Designing a minibinder for a PAS domain-containing protein from Paenibacillaceae

Target sequence: MSKETKVTYEYLKRMNVEQSDAVIKVDLNKIIRKMLTNYADLLMADRFYNKYVLLCCLDMNGEFIYLCPNHSKVIGFAAEELIGKKGYDMIHPDDVKRVNHFIVEVLSSKQPKEITYRIKHKQGGYVTVQSVCMPYLVEDRAAAIICFSNNL

Starting design, a 71-residue minibinder: EETELTEEELKEFEELFEKYLGGSGISFEEFLEEAQKRRKKSGKGKKLTKEWLILMFSFYFAQFLQQNYAQ

Predicted structure:
Amino acid sequence: MSKETKVTYEYLKRMNVEQSDAVIKVDLNKIIRKMLTNYADLLMADRFYNKYVLLCCLDMNGEFIYLCPNHSKVIGFAAEELIGKKGYDMIHPDDVKRVNHFIVEVLSSKQPKEITYRIKHKQGGYVTVQSVCMPYLVEDRAAAIICFSNNL
Amino acid sequence: EETELTEEELKEFEELFEKYLGGSGISFEEFLEEAQKRRKKSGKGKKLTKEWLILMFSFYFAQFLQQNYAQ
């Protein structure tokens, strides 16, 4: 196991130990954002991965709590423009029902699942993405949805 | 449109895999075999593309995150 992988694993274990029911609900978005920022910094420094990958996270209200910097390159929106907004509002109208059904399946199965759909570009039109989405679980309950996406 | 990987890009991708998933319990060879099986089942042809491999990497990375943070 590489030094970087070991350091990341120990950090993730420490965050896991600090989670509890009531306090986690208050601070959970902050913990998730910090974790995802650290992972994004590691992965996006890699030239191969950085070109193509979007990483985002939505809370259980469907609002963005994290977006990696690549969103501005791929869909034209900076992360701060989208934080707190509904992920639902970014989806092509013809894809909305299918994506909602997919999210329910991800949450109920508690397993990562793949979908292809269209999201808005700031300059107009839509970008087709392939996404793998999974729940972020705290004590076997979904607390957020993490999505990795490629544009096609 | 999906793109084929060059030999240099495949080497870079293997380095990415080892860096982040090397401790996951699946070898890079096993990862490629599974990516190929899923590709065939999807009906998208035989060739592994950049886009497909990144999606498959993201799938295993999501599982790795879940195993280490799911409670």

The target's site combines a strand surface (Val132, Met134, Phe148, Asn150), a helical patch (Tyr39, Leu43, Phe48, Tyr49, Tyr52) and loop residues such as Asp46 and Pro112. The binder meets it mainly with helix 3, supported by helix 1. All structures here are computed, and the binding outcomes are predictions drawn from them, not measurements. Each step makes replacements in the binder and is compared with the working design, the best so far.

Step 1. What verdict describes the effect of S58N on binding? Prediction: Improvement. In helix 3, Ser58 hydrogen-bonds to target Tyr49 and touches Phe148. Asparagine gives up that bond but reaches both Val132 and Phe148 as the binder shifts. The larger side chain may fill this space better. S58N enters the working design.

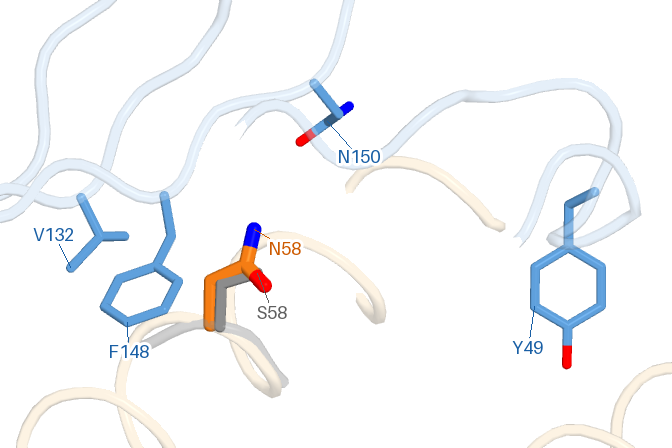
S58N beside target Tyr49, Val132, Phe148 and Asn150, with the old side chain gray, the new one orange and target residues blue. Each close-up shows one of several predicted models, with close polar atoms joined by dashes; the text counts only contacts that most of the models share.

Step 2. How does E51Q change binding? Prediction: It leaves binding about as is. Binder residue 51, in helix 3, keeps touching target Leu152 but loses a salt bridge to target Lys51 and a backbone hydrogen bond to Gln130. The charge seems dispensable here. The working design stays.

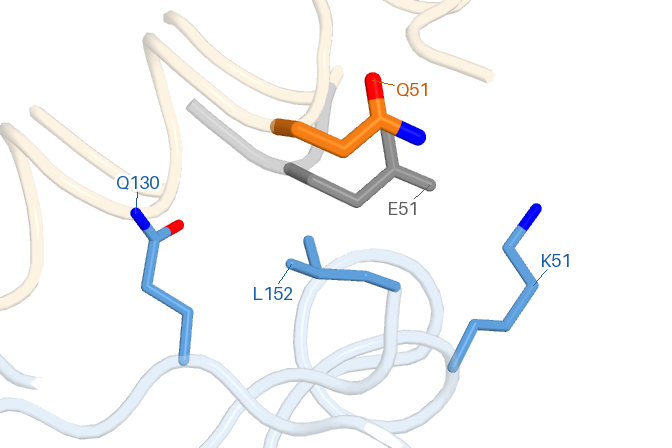
E51Q with target Lys51, Gln130 and Leu152.

Step 3. What is the verdict on Y20I, A62V and Q66L? Prediction: Highly detrimental. The variant has no reliable modelled placement. Tyr20 in helix 1 and Gln66 in helix 3 had hydrogen-bonded to the target backbone at Leu42 and Lys110, which their hydrocarbon replacements cannot do. Valine might also crowd Ala62's space against target Pro112 and Phe148. All three are discarded.

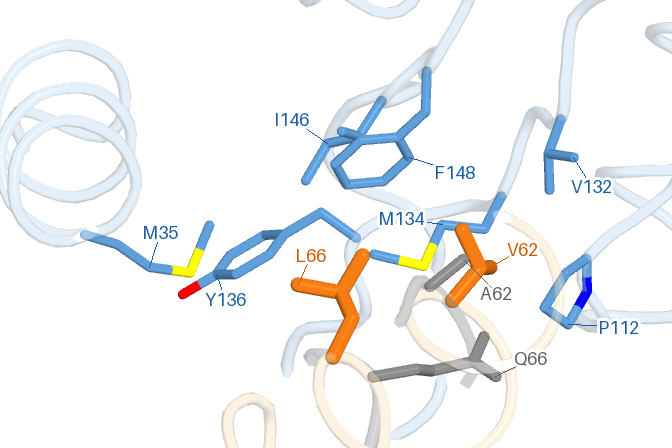
Q66L and A62V laid onto the earlier pose, near target Pro112, Met134 and Phe148.

Step 4. Does Y69M make binding stronger or weaker? Prediction: Neither; about equal. Near the end of helix 3, methionine keeps the tyrosine's contacts with target Met35 and Tyr136 and adds Ile146. This patch apparently does not need a ring. The replacement is set aside.

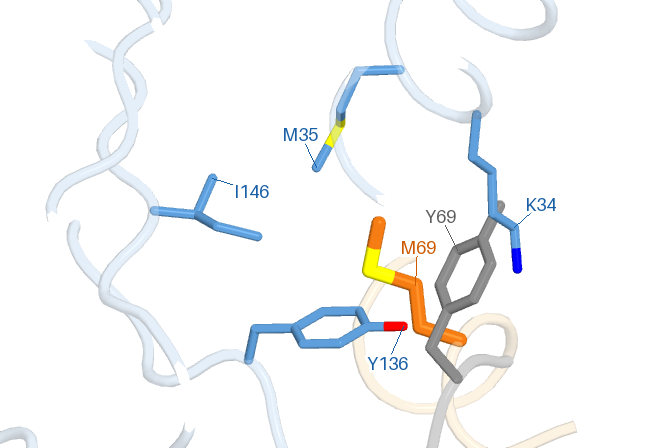
Y69M with target Met35, Tyr136 and Ile146.

Step 5. What effect do E12H and Y69L have on binding? Prediction: None. Neither glutamate nor histidine at position 12 in helix 1 holds a lasting target contact in this pose. Leu69 rests on target Met35 and Tyr136 as tyrosine does, again suggesting tolerance. Neither is kept.

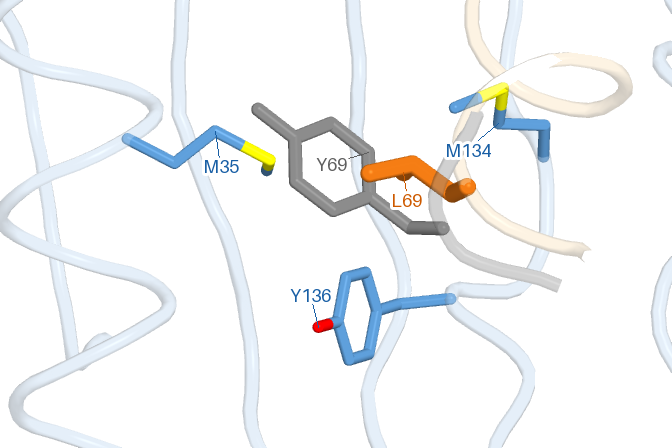
Y69L with target Met35, Met134 and Tyr136.

Step 6. What do L55T and Y69M do to binding? Prediction: They boost it. In helix 3, Leu55 lies against two polar target residues, Glu114 and Gln130. Threonine keeps both contacts and adds a hydrogen bond to Gln130, while Met69 adds target Met134 and Ile146. Since Y69M alone was neutral, the better polar match at 55 is the likelier cause. Both are carried forward.

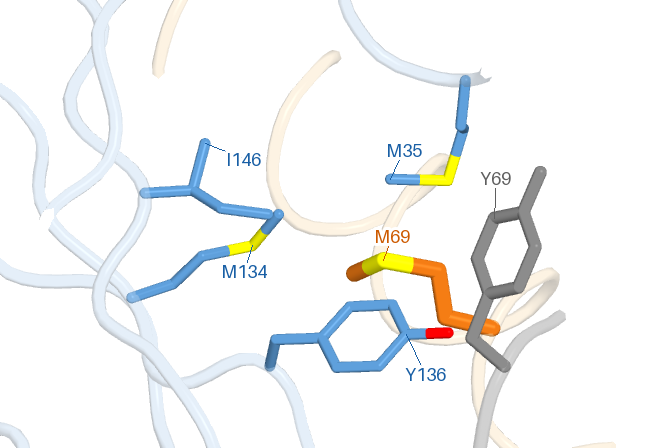
Y69M with target Met35, Met134, Tyr136 and Ile146.

Step 7. What is the verdict on F59Y? Prediction: Neutral. Either ring at this helix 3 position sits against target Pro112 and Val132, and the added hydroxyl finds no partner. The working design keeps Phe59.

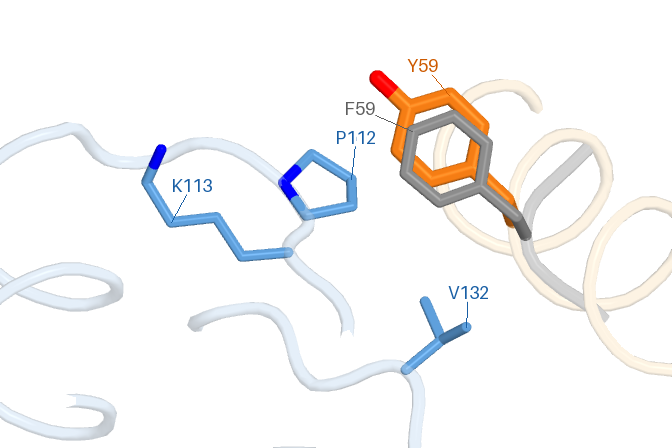
F59Y with target Pro112, Lys113 and Val132.

Step 8. Is binding stronger or weaker with E51D and I54E? Prediction: Much weaker. No dependable pose emerges. Binder Glu51 had touched target Leu152 and bonded through its backbone to Asn150, while Ile54, a turn along helix 3, lay against target Tyr52 and Asn150. Burying a charge in place of isoleucine could be costly, though the shorter Asp51 may contribute. Both are dropped.

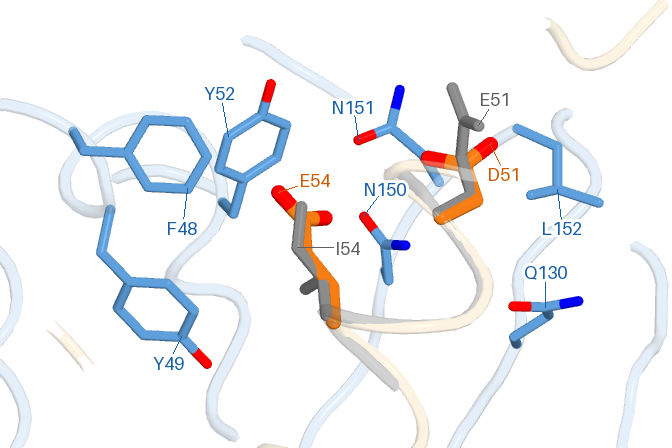
I54E and E51D laid onto the earlier pose, near target Tyr52, Asn150 and Leu152.

Step 9. Which word sums up the effect of E51Q, F57L and F59M? Prediction: Improvement. Gln51 preserves the glutamate's contacts, and Leu57 in helix 3 only grazes target Tyr49, where phenylalanine rested. Flexible Met59 keeps target Pro112 and Val132 and adds Lys113. In helix 1, binder Glu15 and Lys19 gain salt bridges to target Arg47 and Asp46. The credit cannot be divided, and all three join the working design.

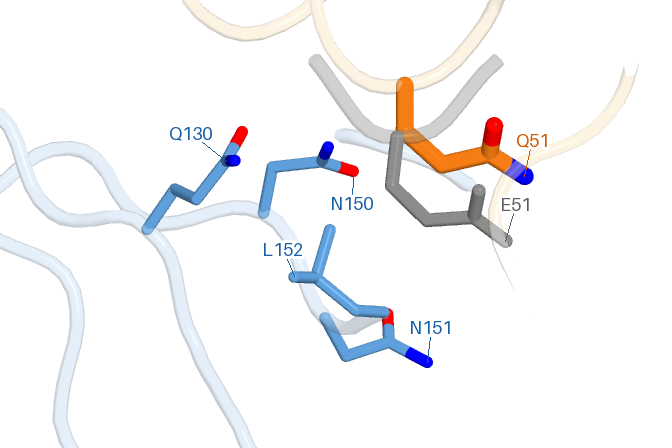
E51Q with target Gln130, Asn150 and Leu152.

Step 10. How do E15K, L65I and A70Q change binding? Prediction: They erode it. Reversing the charge at 15 removes the salt bridge to target Arg47, a plausible cause. In helix 3, Ile65 keeps leucine's hydrophobic partners, target Met35, Tyr39, Met134 and Phe148, while Gln70 makes no stable contact where alanine brushed Asn16. None is retained.

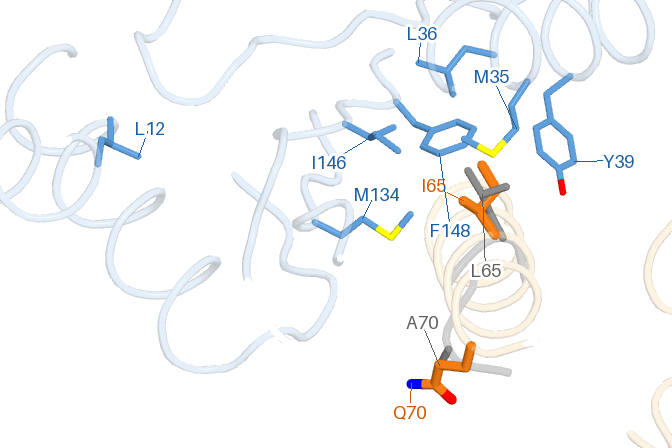
L65I and A70Q near target Met35, Tyr39, Met134 and Phe148.

Step 11. What is the verdict on Y20L, I54L and N58P? Prediction: Strongly detrimental. Leu20 loses tyrosine's hydrogen bond to the backbone of target Leu42, although Leu54 still touches target Tyr52. Pro58 forfeits the bonds that asparagine by now makes to target Tyr49 and Ser149, and proline may distort helix 3. The binder shifts, losing the salt bridges from Glu15 and Lys19. The working design stands.

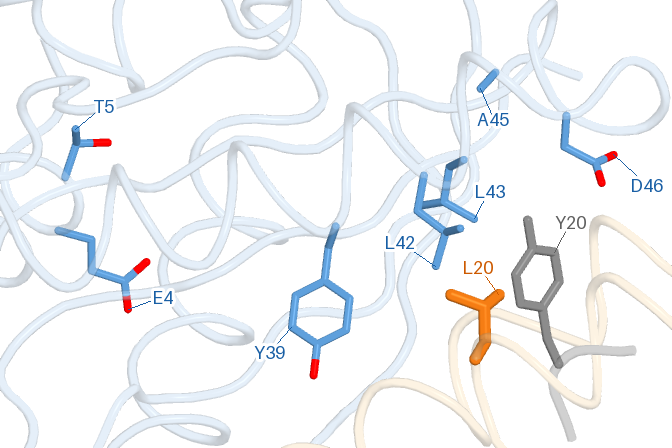
Y20L with target Tyr39, Leu42, Leu43 and Asp46.

Step 12. Do W52L and M59Q make binding stronger or weaker? Prediction: Far weaker. Binder Trp52 in helix 3 leans on target Gln130, a contact the smaller leucine fails to hold. Gln59 gains a hydrogen bond to target Glu114 but leaves Pro112 and Lys113. Lost packing at either position could explain the drop. Both are rejected.

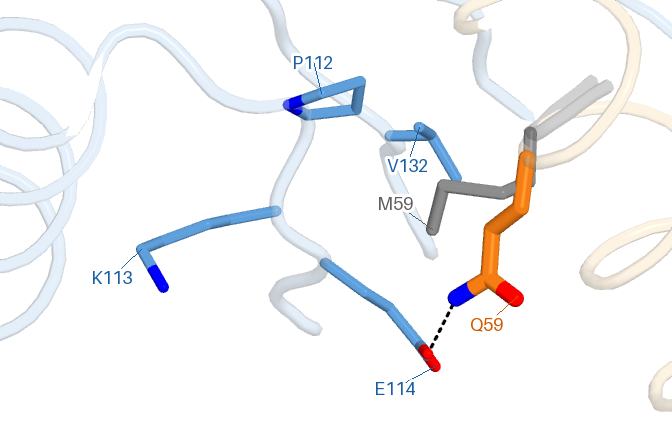
M59Q with target Pro112, Lys113, Glu114 and Val132.

Step 13. How would you briefly describe the effect of K19S? Prediction: Steep decline. The model no longer places the binder with confidence. Lys19 had formed salt bridges with target Glu4 and Asp46, plus a backbone hydrogen bond to Thr5. Serine is short and uncharged, so this lone replacement suggests that reaching those acids matters. Lys19 stays.

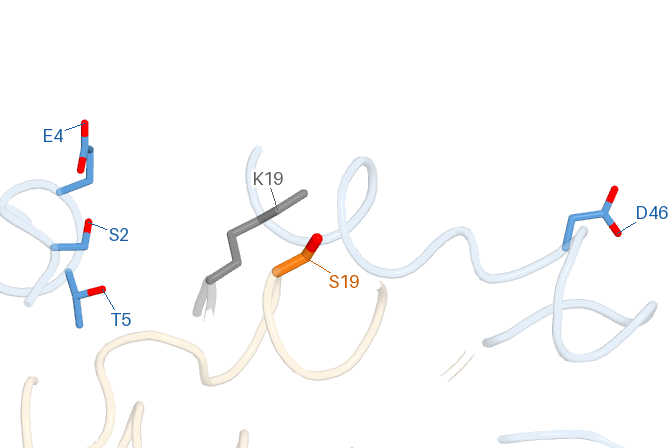
K19S with target Glu4, Thr5 and Asp46.

Step 14. What do W52E and Q66A do to binding? Prediction: They erode it severely. Binder Glu52 loses tryptophan's contact with target Gln130. Ala66 still touches target Met134 but gives up Pro112 and the hydrogen bond to the Lys110 backbone. Both smaller side chains lose contacts, and either could be responsible. Neither goes forward.

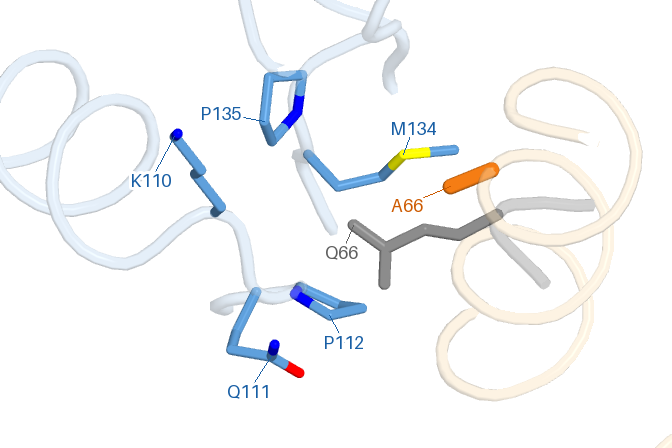
Q66A with target Lys110, Pro112 and Met134.

Step 15. What is the verdict on E1S, E14K and L16A? Prediction: Beneficial. Binder residue 1, in a loop, skims target Leu152 before and after, and residue 14 in helix 1 has no lasting contact either way. Leu16 lay on target Asp46 and Tyr49, whereas Ala16 meets Phe48. The pose shifts: binder Glu12 and Glu15 leave target Arg47, and Glu12 pairs with target Lys51 and Tyr52. The small alanine may let helix 1 settle differently, though it is not tested alone. All three are adopted.

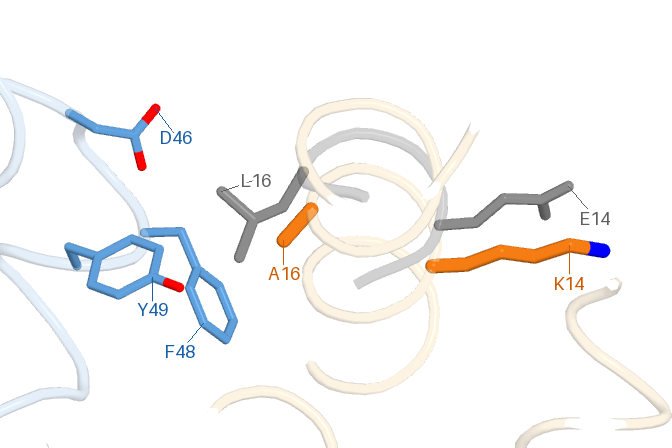
L16A and E14K, shown with target Asp46, Phe48 and Tyr49.

Step 16. Is binding stronger or weaker with Y20Q, N58L and M69Q? Prediction: Much weaker. Gln20 hydrogen-bonds to target Asp46 and Tyr49 but loses the ring's contact with Leu43. Leu58 trades target Val132 for Val53, and Gln69 trades Met1 for a bond to the Leu137 backbone. Poorer packing may outweigh the added bonds. The working design is unchanged.

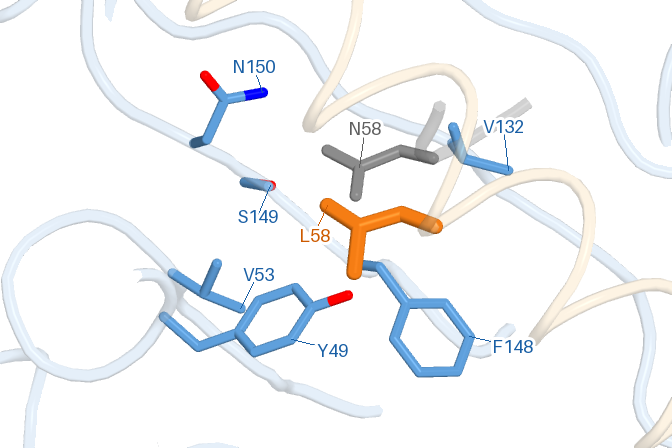
N58L with target Val53, Val132 and Phe148.

Step 17. Briefly, what is the effect of M59F, L65F and M69F? Prediction: Sharp decline. Phe59 keeps methionine's partners, Phe65 adds target Leu36, Tyr136 and Ile146, and Phe69 reaches Thr5, Met35 and Tyr39. These added contacts do not explain the result. Three rings may strain the fit, since binder Thr55 stops packing against target Gln130 and binder Lys44 loses its bond to Thr116. None is kept.

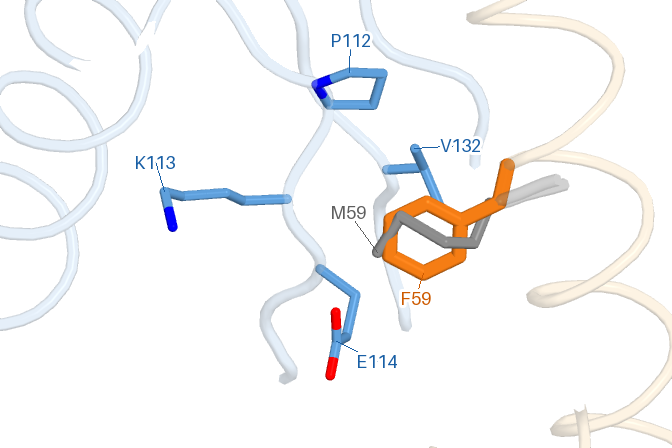
M59F with target Pro112, Lys113, Glu114 and Val132.

Step 18. How do A16D, W52Y and F61M change binding? Prediction: They erode it badly. Asp16 brings a negative charge close to target Asp46, and binder Tyr52 loses the contact tryptophan now makes with Glu114. In helix 3, Phe61 nestles among target Leu43, Tyr49 and Phe148, while methionine touches only Tyr39. Repulsion and lost packing may both count. All are discarded.

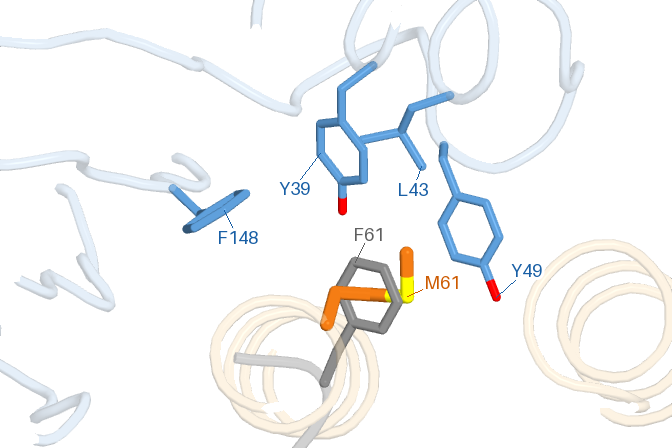
F61M with target Tyr39, Leu43, Tyr49 and Phe148.

Step 19. What is the verdict on E12Q, A16Q and N58D? Prediction: Highly detrimental. No trustworthy pose is found. Gln12 cannot keep the salt bridge to target Lys51, Gln16 adds bulk beside Phe48, and Asp58 would put a charge against hydrophobic Val132 and Phe148. Any of these might be to blame, and none is carried forward.

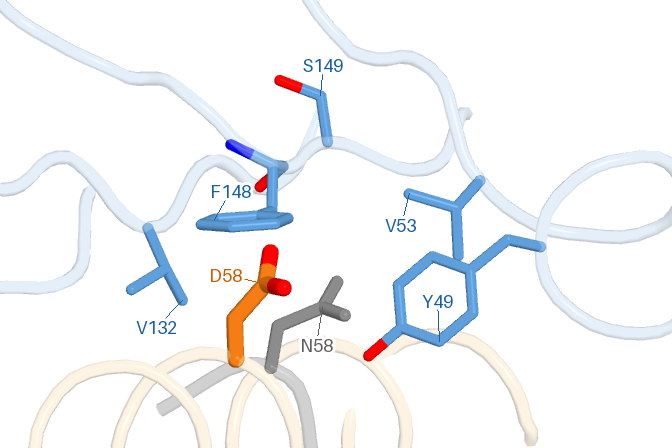
N58D laid onto the earlier pose, near target Tyr49, Val132 and Phe148.

The best design overall comes from step 15 and carries E1S, E14K, L16A, E51Q, L55T, F57L, S58N, F59M and Y69M. Its modelled interface is confident, and its predicted binding is far better than the starting design's.

Final sequence: SETELTEEELKEFKEAFEKYLGGSGISFEEFLEEAQKRRKKSGKGKKLTKQWLITMLNMYFAQFLQQNMAQ

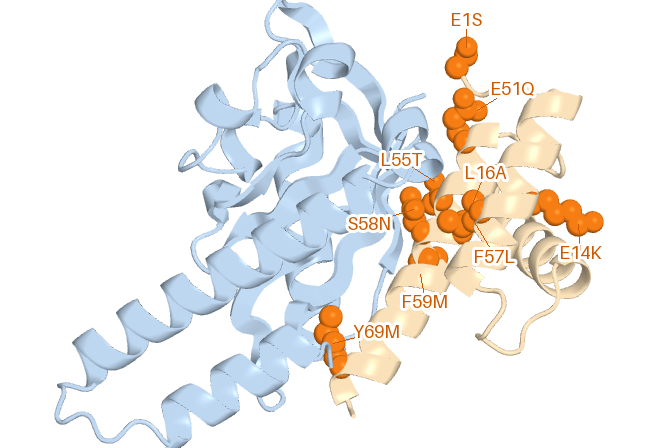
The final complex, with the target pale blue, the binder pale orange and side chains that differ from the start as orange spheres.

What does this target want from a binder? Along helix 3, the predictions favor hydrophobic side chains on its greasy patches: Ile54 against target Tyr52, Met59 against Pro112 and Val132, Phe61 among Leu43, Tyr49 and Phe148, and Leu65 against Tyr39 and Met134. Binder Trp52 supplies a broad ring beside target Glu114. Neutral polar residues suit three other positions: Thr55 by target Gln130, Asn58 over Val132 and Phe148, and Gln66 at the Lys110 backbone. Position 69 tolerates tyrosine, methionine or leucine.

In helix 1, the predictions favor positive Lys19 facing target Asp46, Tyr20 for both packing and hydrogen bonding, small Ala16 beside Phe48 and, in the final pose, negative Glu12 facing target Lys51. They argue against acids at binder positions 16, 54 and 58, proline within helix 3, smaller residues at 19, 20, 52 or 66, and phenylalanine at 59, 65 and 69 together. The evidence is most direct for Asn58 and Lys19, each tested by a single replacement; most other preferences are inferred from replacements made in combination.